# A nanobody against a Bradyrhizobium monooxygenase family protein

The target is an antibiotic biosynthesis monooxygenase family protein from an unclassified Bradyrhizobium, possibly a single domain of it. The binding site is a helical surface mixing small, greasy and charged side chains. The structures and binding effects described here, however plausible, are computed predictions rather than measurements.

Target sequence: MRIPITVGNRPLTAPVHDGAQANTGPRQRPVVIINTFVTKAGKLDEFIALQDAARRRFAGQIPGLRGSRMHRSRDGETAVLITAFNTLHDQKSWLASDLFAEHRAQILPLIEHASPKAFDIVYEAGEI

Starting nanobody sequence: EVQLVESGGGLVQAGGSLRLSCVASGITLSDLVMAWYRQPPGNERDWVATIYDDYTAYADSVKGRFTVSRDNAKNTLYLQMNSLEPEDTATYYCWDYNNFIWGQGTLVTVSS

Folding the sequences together gives this model.
């Protein structure tokens, strides 16, 4: 059993392996969801607090979720949530879940609309 | 039957303090996202604070003066209000984001 494989980006073994771990990174790049929320007047901070409470409540209960980052616009009118999933299937499964439906019902009274879109990461540079 | 019952309101002079309680029955608060709201006379309900587990967040108008907390053994949510101002005069409600339940409210009047 031993593998190294070969740790450390060896030129060989599986320098090419879909689903195998011959490389340094254990996973493919995630699918990124960027969701822009426009909240009702005066509701931005409440909305962000509810989102932060909800992510804590959901911790460990969203298969394939890698992480998220919430942004408050400097003008105080918009929030942007960036969420990373292992696969688009995982994200769609989350959207179809009862837990997501409950969350959506909680946030709808606070927002005018949400504009989610899925992205593939093209490149990463620096600290983000 | 699920109920939220607020208490602890009253008349207080500006600069004073009050602690509000919200006792829950029929549900367990420790699993829930809870909030305090307030409704000034003739106005809409305004968000005051949110709590889940150790996480708390506050409206700007109350930061540093109000503290939300929970006693899970007593199934009770608290709002400690310090340095009260006349603009804090309102009926205060606890809110259950998970079950969409309001309490009946407790009136706080801050006199100048």

Residues are numbered sequentially along each chain, without an antibody numbering scheme. The site centres on the target's A49, L50 and A53, with acidic D45, E46, D52 and E102, basic R56 and R57, and polar Q106 around them. Each variant is built on the running best and compared with it.

## The CDR3 edge

Does F to A at binder position 100, where the ring rests on the target's A105 and Q106, weaken or strengthen binding?

It strengthens predicted binding, and this variant becomes the running best. The alanine only grazes Q106, and the binder's Y97 loses its hydrogen bond to the target's E46. Lost contacts do not explain a gain, though removing the ring may let CDR3 settle more comfortably.

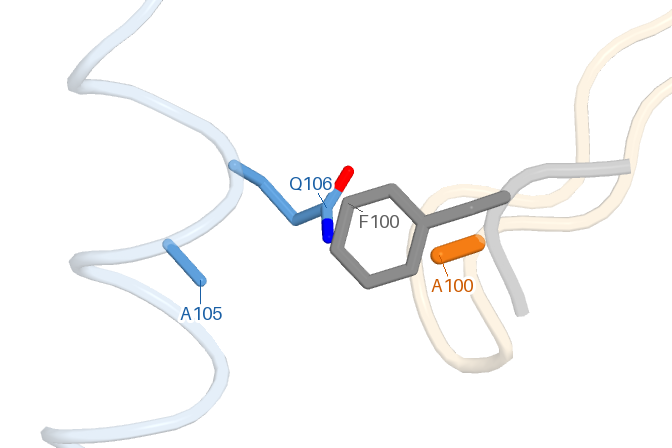
F to A at binder position 100 beside target A105 and Q106, with the old side chain gray, the new one orange and target residues blue. Dashes in these pictures mark polar contacts in a single prediction; only those that persist from model to model count as bonds in the text.

## CDR1 and the neighbouring loops

The binder's V33 touches the target's A53 and R57, while its Y55 lies against D52, A53 and R56. True or false: V to A at position 33, together with Y to R at position 55, would cost some binding.

True, much of the predicted binding is lost, and the modelled complex has no reliable arrangement. Both replacements remove hydrophobic surface near A53, and the arginine could be repelled by the target's R56. Their separate effects cannot be read from this pair.

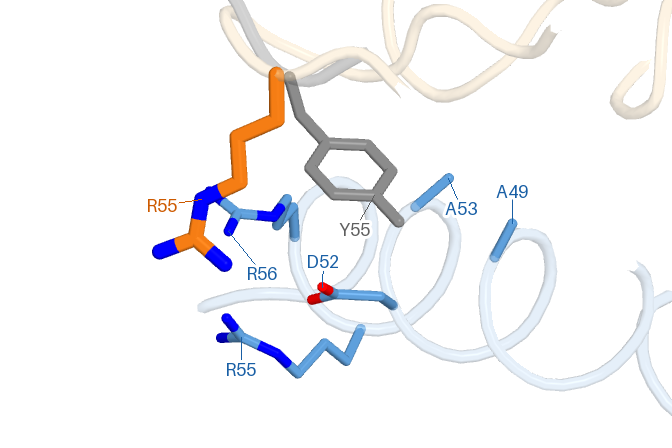
Y to R at binder position 55, overlaid on the earlier design's pose, near target A49, D52, A53, R55 and R56.

Both V33 and N98 of the binder touch the target's R57, and V33 also meets A53. Does a variant with V to L at position 33 and N to R at position 98 bind more tightly than the running best?

No, computed binding is far weaker, and the nanobody finds no convincing placement. Both new side chains are longer and may crowd each other or the helix, but neither can be blamed alone.

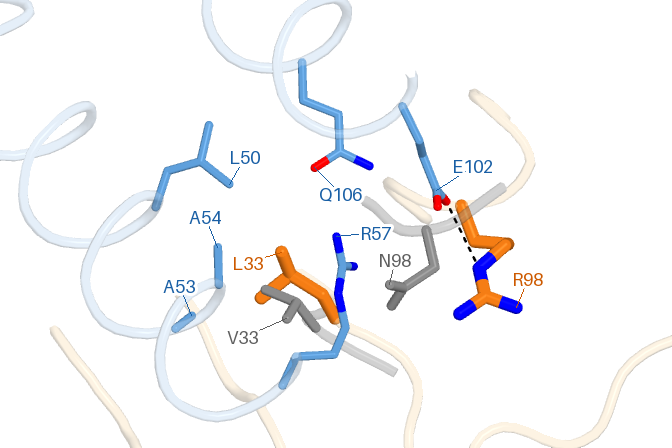
V to L at binder position 33 and N to R at 98, with target L50, A53, R57, E102 and Q106.

Is V to L at position 33 bad news when paired with Y to F at position 97? The binder's valine touches target A53 and R57; its tyrosine sits against L50, H103 and Q106 and hydrogen-bonds to H103.

Yes, predicted binding suffers. L33 contacts L50 and A53, while F97 keeps L50 and Q106, adds a backbone hydrogen bond to Q106 and leaves H103. The binder's Y52 also slips off target A53, and its N98 off R57. Extra bulk at 33, the missing hydroxyl at 97, or both may shift the fit.

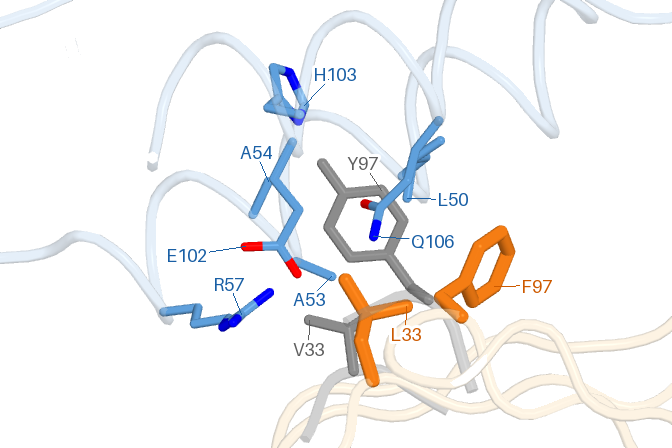
Y to F at binder position 97 and V to L at 33, with target L50, A53, R57, H103 and Q106.

## CDR2 and CDR3 around the target's arginines

The binder's Y52 lies across the target's A53, R56 and R57. Does Y to L at position 52 strengthen binding or weaken it?

It sharply weakens predicted binding, leaving no dependable model of the complex. A flat aromatic ring can stack against arginine side chains, which a branched leucine probably does poorly.

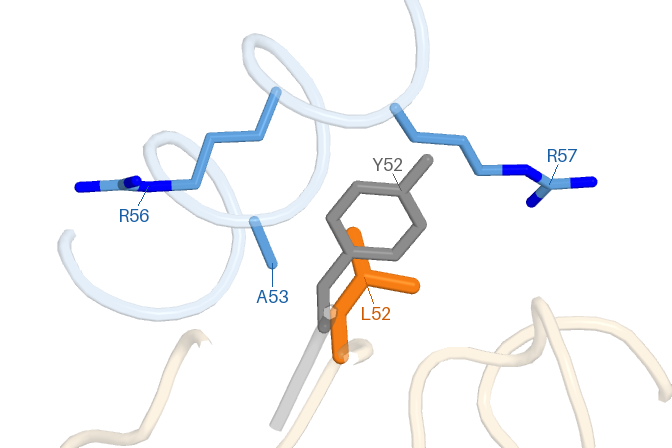
Y to L at binder position 52, with target A53, R56 and R57.

True or false: W to Y at position 95 with N to R at position 98 would cost binding, given that the binder's W95 touches target Q106 and its N98 touches R57.

False, the design gains predicted binding, and both replacements join A100 in the running best. Y95 has no lasting target contact, and the binder's V33 lets go of R57. R98 lies against the target's E102 and forms a salt bridge with it, despite the like charge of R57 nearby. That bridge is a plausible source of the gain, but the smaller ring at 95 may matter too. The same arginine fared poorly alongside L33, so its value may depend on its neighbours.

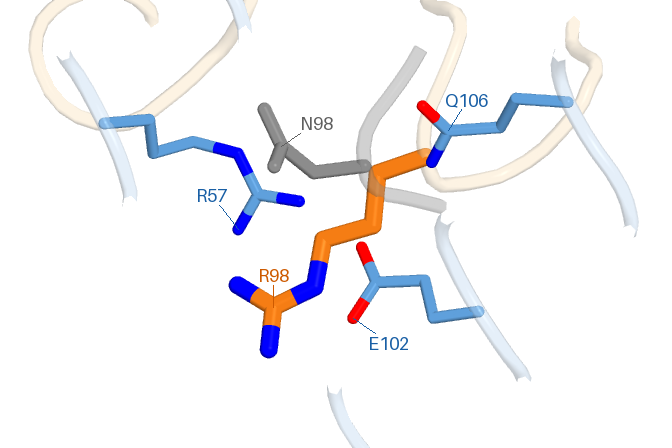
N to R at binder position 98, with target R57, E102 and Q106.

The binder's Y97 now rests on target L50 and Q106, and R98 pairs with E102. With Y to L at position 97 and R to T at position 98, is binding tighter than in the running best?

No, it is predicted to be much weaker, with no settled binding geometry. Threonine cannot form the salt bridge, and leucine lacks the ring's broad face. Either loss could contribute.

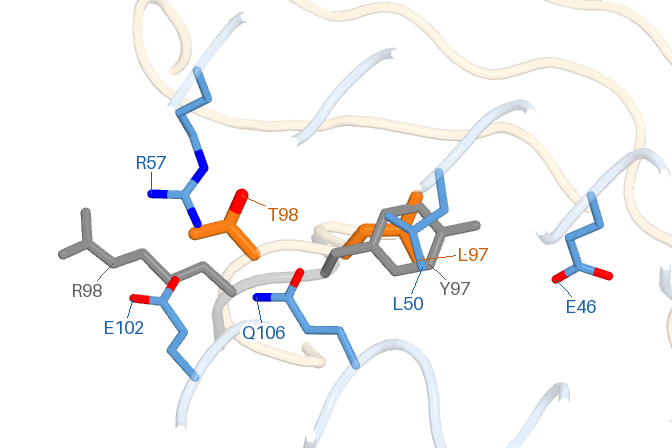
R to T at binder position 98 and Y to L at 97, overlaid on the earlier design's pose, near target L50, R57, E102 and Q106.

Is it bad news to combine Y to F at position 52, where the binder covers target A53, R56 and R57, with R to L at position 98, the partner of target E102?

Yes, modelled binding suffers badly, and the nanobody's placement becomes uncertain. Phenylalanine keeps the ring but drops the hydroxyl, while leucine removes the positive charge. Since they arrive together, this does not show that position 52 needs its hydroxyl.

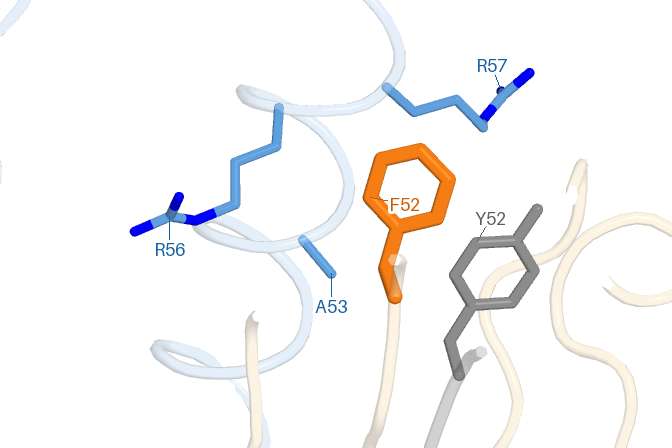
Y to F at binder position 52, with target A53, R56 and R57.

Does Y to S at binder position 97, which contacts the target's L50 and Q106, weaken or strengthen binding?

It greatly weakens predicted binding, and no trustworthy pose emerges. Serine keeps a hydroxyl but is probably too short to cover L50, suggesting that the body of the ring matters.

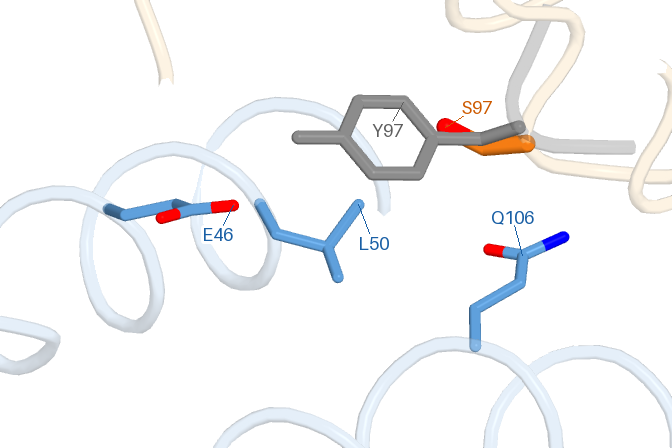
Y to S at binder position 97, with target E46, L50 and Q106.

## CDR2 and the small alanines of the helix

The binder's T50 only brushes target A49 and A53, while its Y97 leans on L50 and Q106. True or false: T to L at position 50 plus Y to W at position 97 would cost binding.

True, predicted binding falls. The new leucine contacts the target's A49 and L50, and W97 keeps the tyrosine's partners while adding a backbone hydrogen bond to Q106. However, the binder's Y52 loses A53 and its A57 loses A49. The larger side chains may prop the surfaces apart.

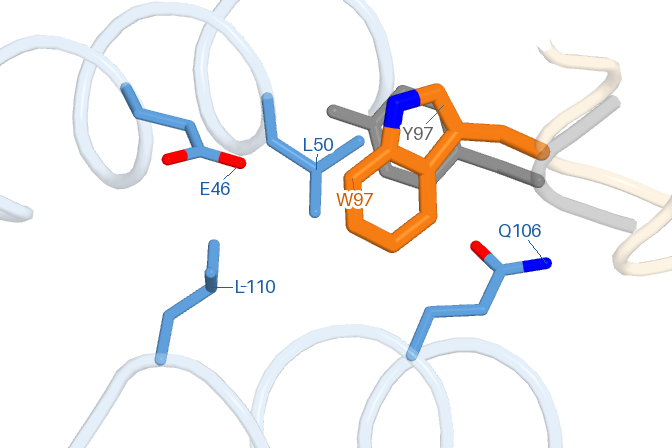
Y to W at binder position 97, with target E46, L50, Q106 and L110.

Does T to K at binder position 50, again in light contact with target A49 and A53, give tighter binding than the running best?

No, computed binding is far weaker, with no well-defined pose. Although the target's D45 and E46 are in the vicinity, lysine probably forces a long, charged side chain into a tight, nonpolar space.

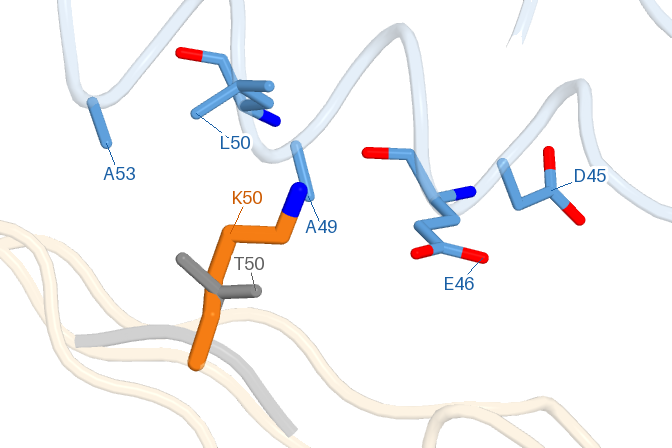
T to K at binder position 50, overlaid on the earlier design's pose, near target D45, E46, A49, L50 and A53.

And is T to V at position 50 bad news, swapping the hydroxyl for a methyl group where the binder skims target A49 and A53?

Yes, predicted binding drops. V50 sits against A49, and the binder's Y55 gains a hydrogen bond to target D52, but both Y55 and A57 of the binder lose A49. Valine is close to threonine in size, so bulk alone is an unlikely explanation. Threonine's shape and polarity together may help position its neighbours.

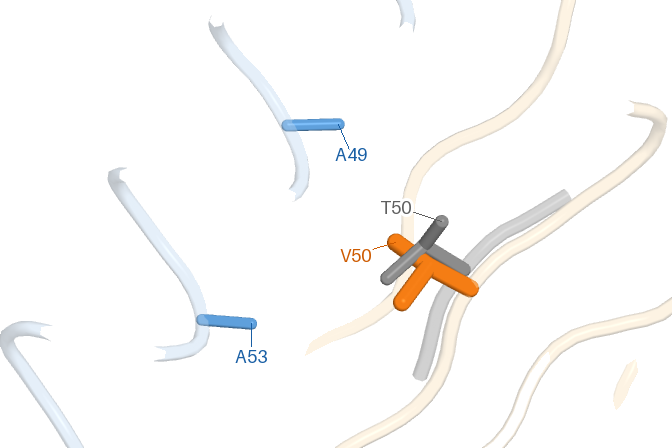
T to V at binder position 50, with target A49 and A53.

The binder's Y55 spreads over the target's A49, D52, A53 and R56. Does Y to A at position 55 weaken or strengthen binding?

It weakens predicted binding severely, and the complex cannot be modelled with confidence. Small alanines leave a shallow patch on the helix that a ring can cover, and neither alanine nor the earlier arginine is likely to fill it as well.

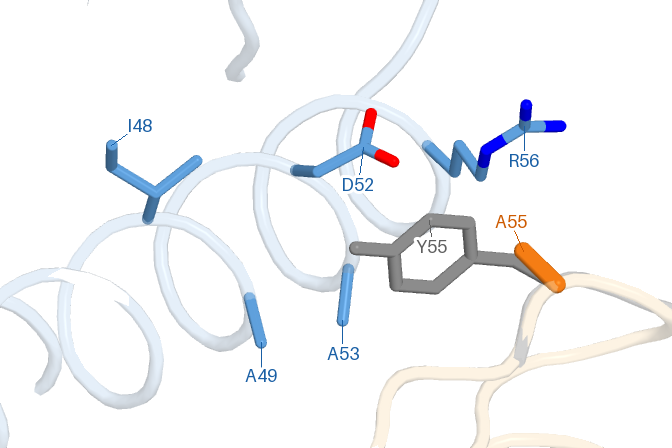
Y to A at binder position 55, with target I48, A49, D52, A53 and R56.

## CDR1 and CDR3 beside the helix

True or false: D to P at binder position 31, which has only glancing contact with the target's R57, would cost binding.

True, the predicted loss is large, and the pose becomes unreliable. So faint a contact explains little. Proline may distort CDR1, or the aspartate's charge may help at a distance near the target's arginines.

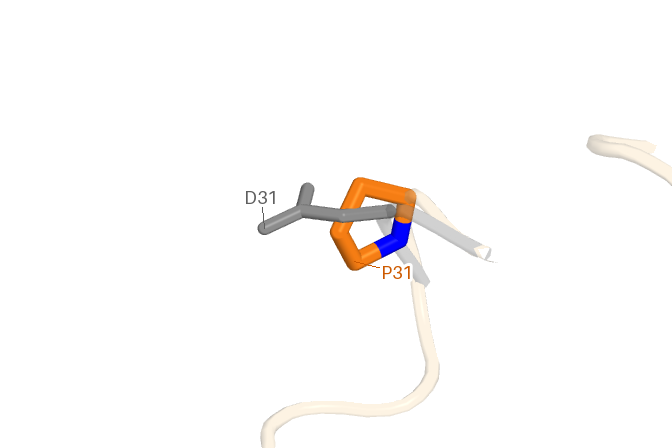
D to P at binder position 31, overlaid on the earlier design's pose, with no target residue close enough to be drawn.

The binder's V33 rests on target A53. Does V to A at position 33, on its own, bind more tightly than the running best?

No, binding is predicted to be far weaker. A33 leaves A53 and only grazes target L50 and Q106. The binder's Y97 gains contact and a hydrogen bond with E46, but its Y52 loses R56. Valine seems to act as a spacer of suitable size, which also fits the poorer results of both leucine-containing variants at this position.

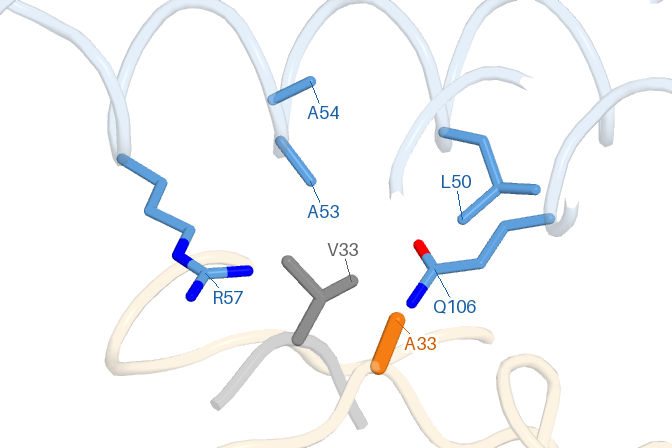
V to A at binder position 33, with target L50, A53, A54, R57 and Q106.

Is Y to W at position 97 bad news by itself, where the binder meets target L50 and Q106?

Yes, predicted binding declines. W97 keeps both partners and adds a backbone hydrogen bond to Q106, so the contacts do not explain the loss. The larger ring may simply fit less comfortably.

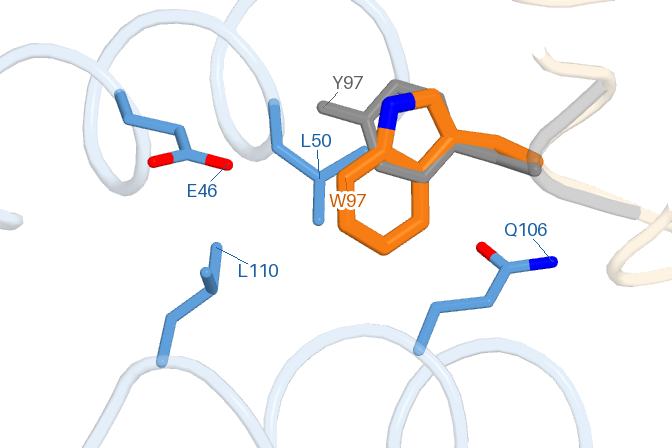
Y to W at binder position 97, with target E46, L50, Q106 and L110.

## The whole interface

The best design overall carries W to Y at position 95, N to R at 98 and F to A at 100. It is predicted to bind far better than the starting nanobody, with a confidently modelled interface.

Final nanobody sequence: EVQLVESGGGLVQAGGSLRLSCVASGITLSDLVMAWYRQPPGNERDWVATIYDDYTAYADSVKGRFTVSRDNAKNTLYLQMNSLEPEDTATYYCYDYRNAIWGQGTLVTVSS

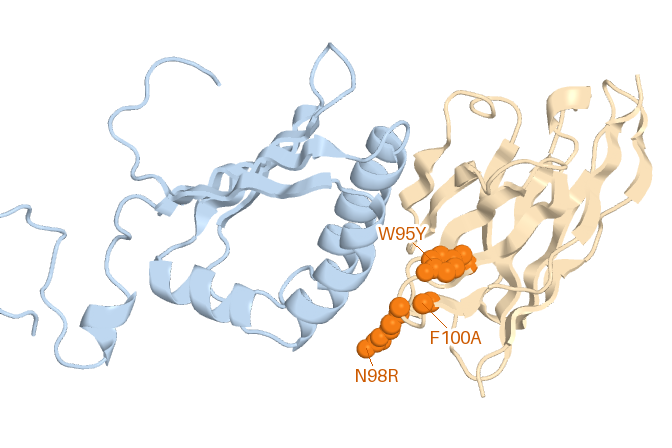
The final complex, with the target pale blue, the binder pale orange and side chains that differ from the start as orange spheres.

The predictions favor a binder that covers the target's A49, L50 and A53 with well-fitted side chains. Tyrosines at binder positions 52 and 55 span A53 and the neighbouring charged residues, valine at 33 meets A53, and tyrosine at 97 covers L50 and Q106. In the framework, the binder's Y37 hydrogen-bonds to target E46 and its W47 lies over D45, E46 and A49, though neither is varied here. At the edge, the predictions favor a small residue at 100, and arginine at 98 reaching target E102, in combination with tyrosine at 95.

They argue against removing the rings at binder positions 52, 55 or 97, enlarging the ring at 97, shrinking V33 or putting proline at 31. Position 50 does best as threonine, ahead of the greasier and charged alternatives tried. An added contact is no assurance of better predicted binding here, especially when it displaces neighbours from the target's helix.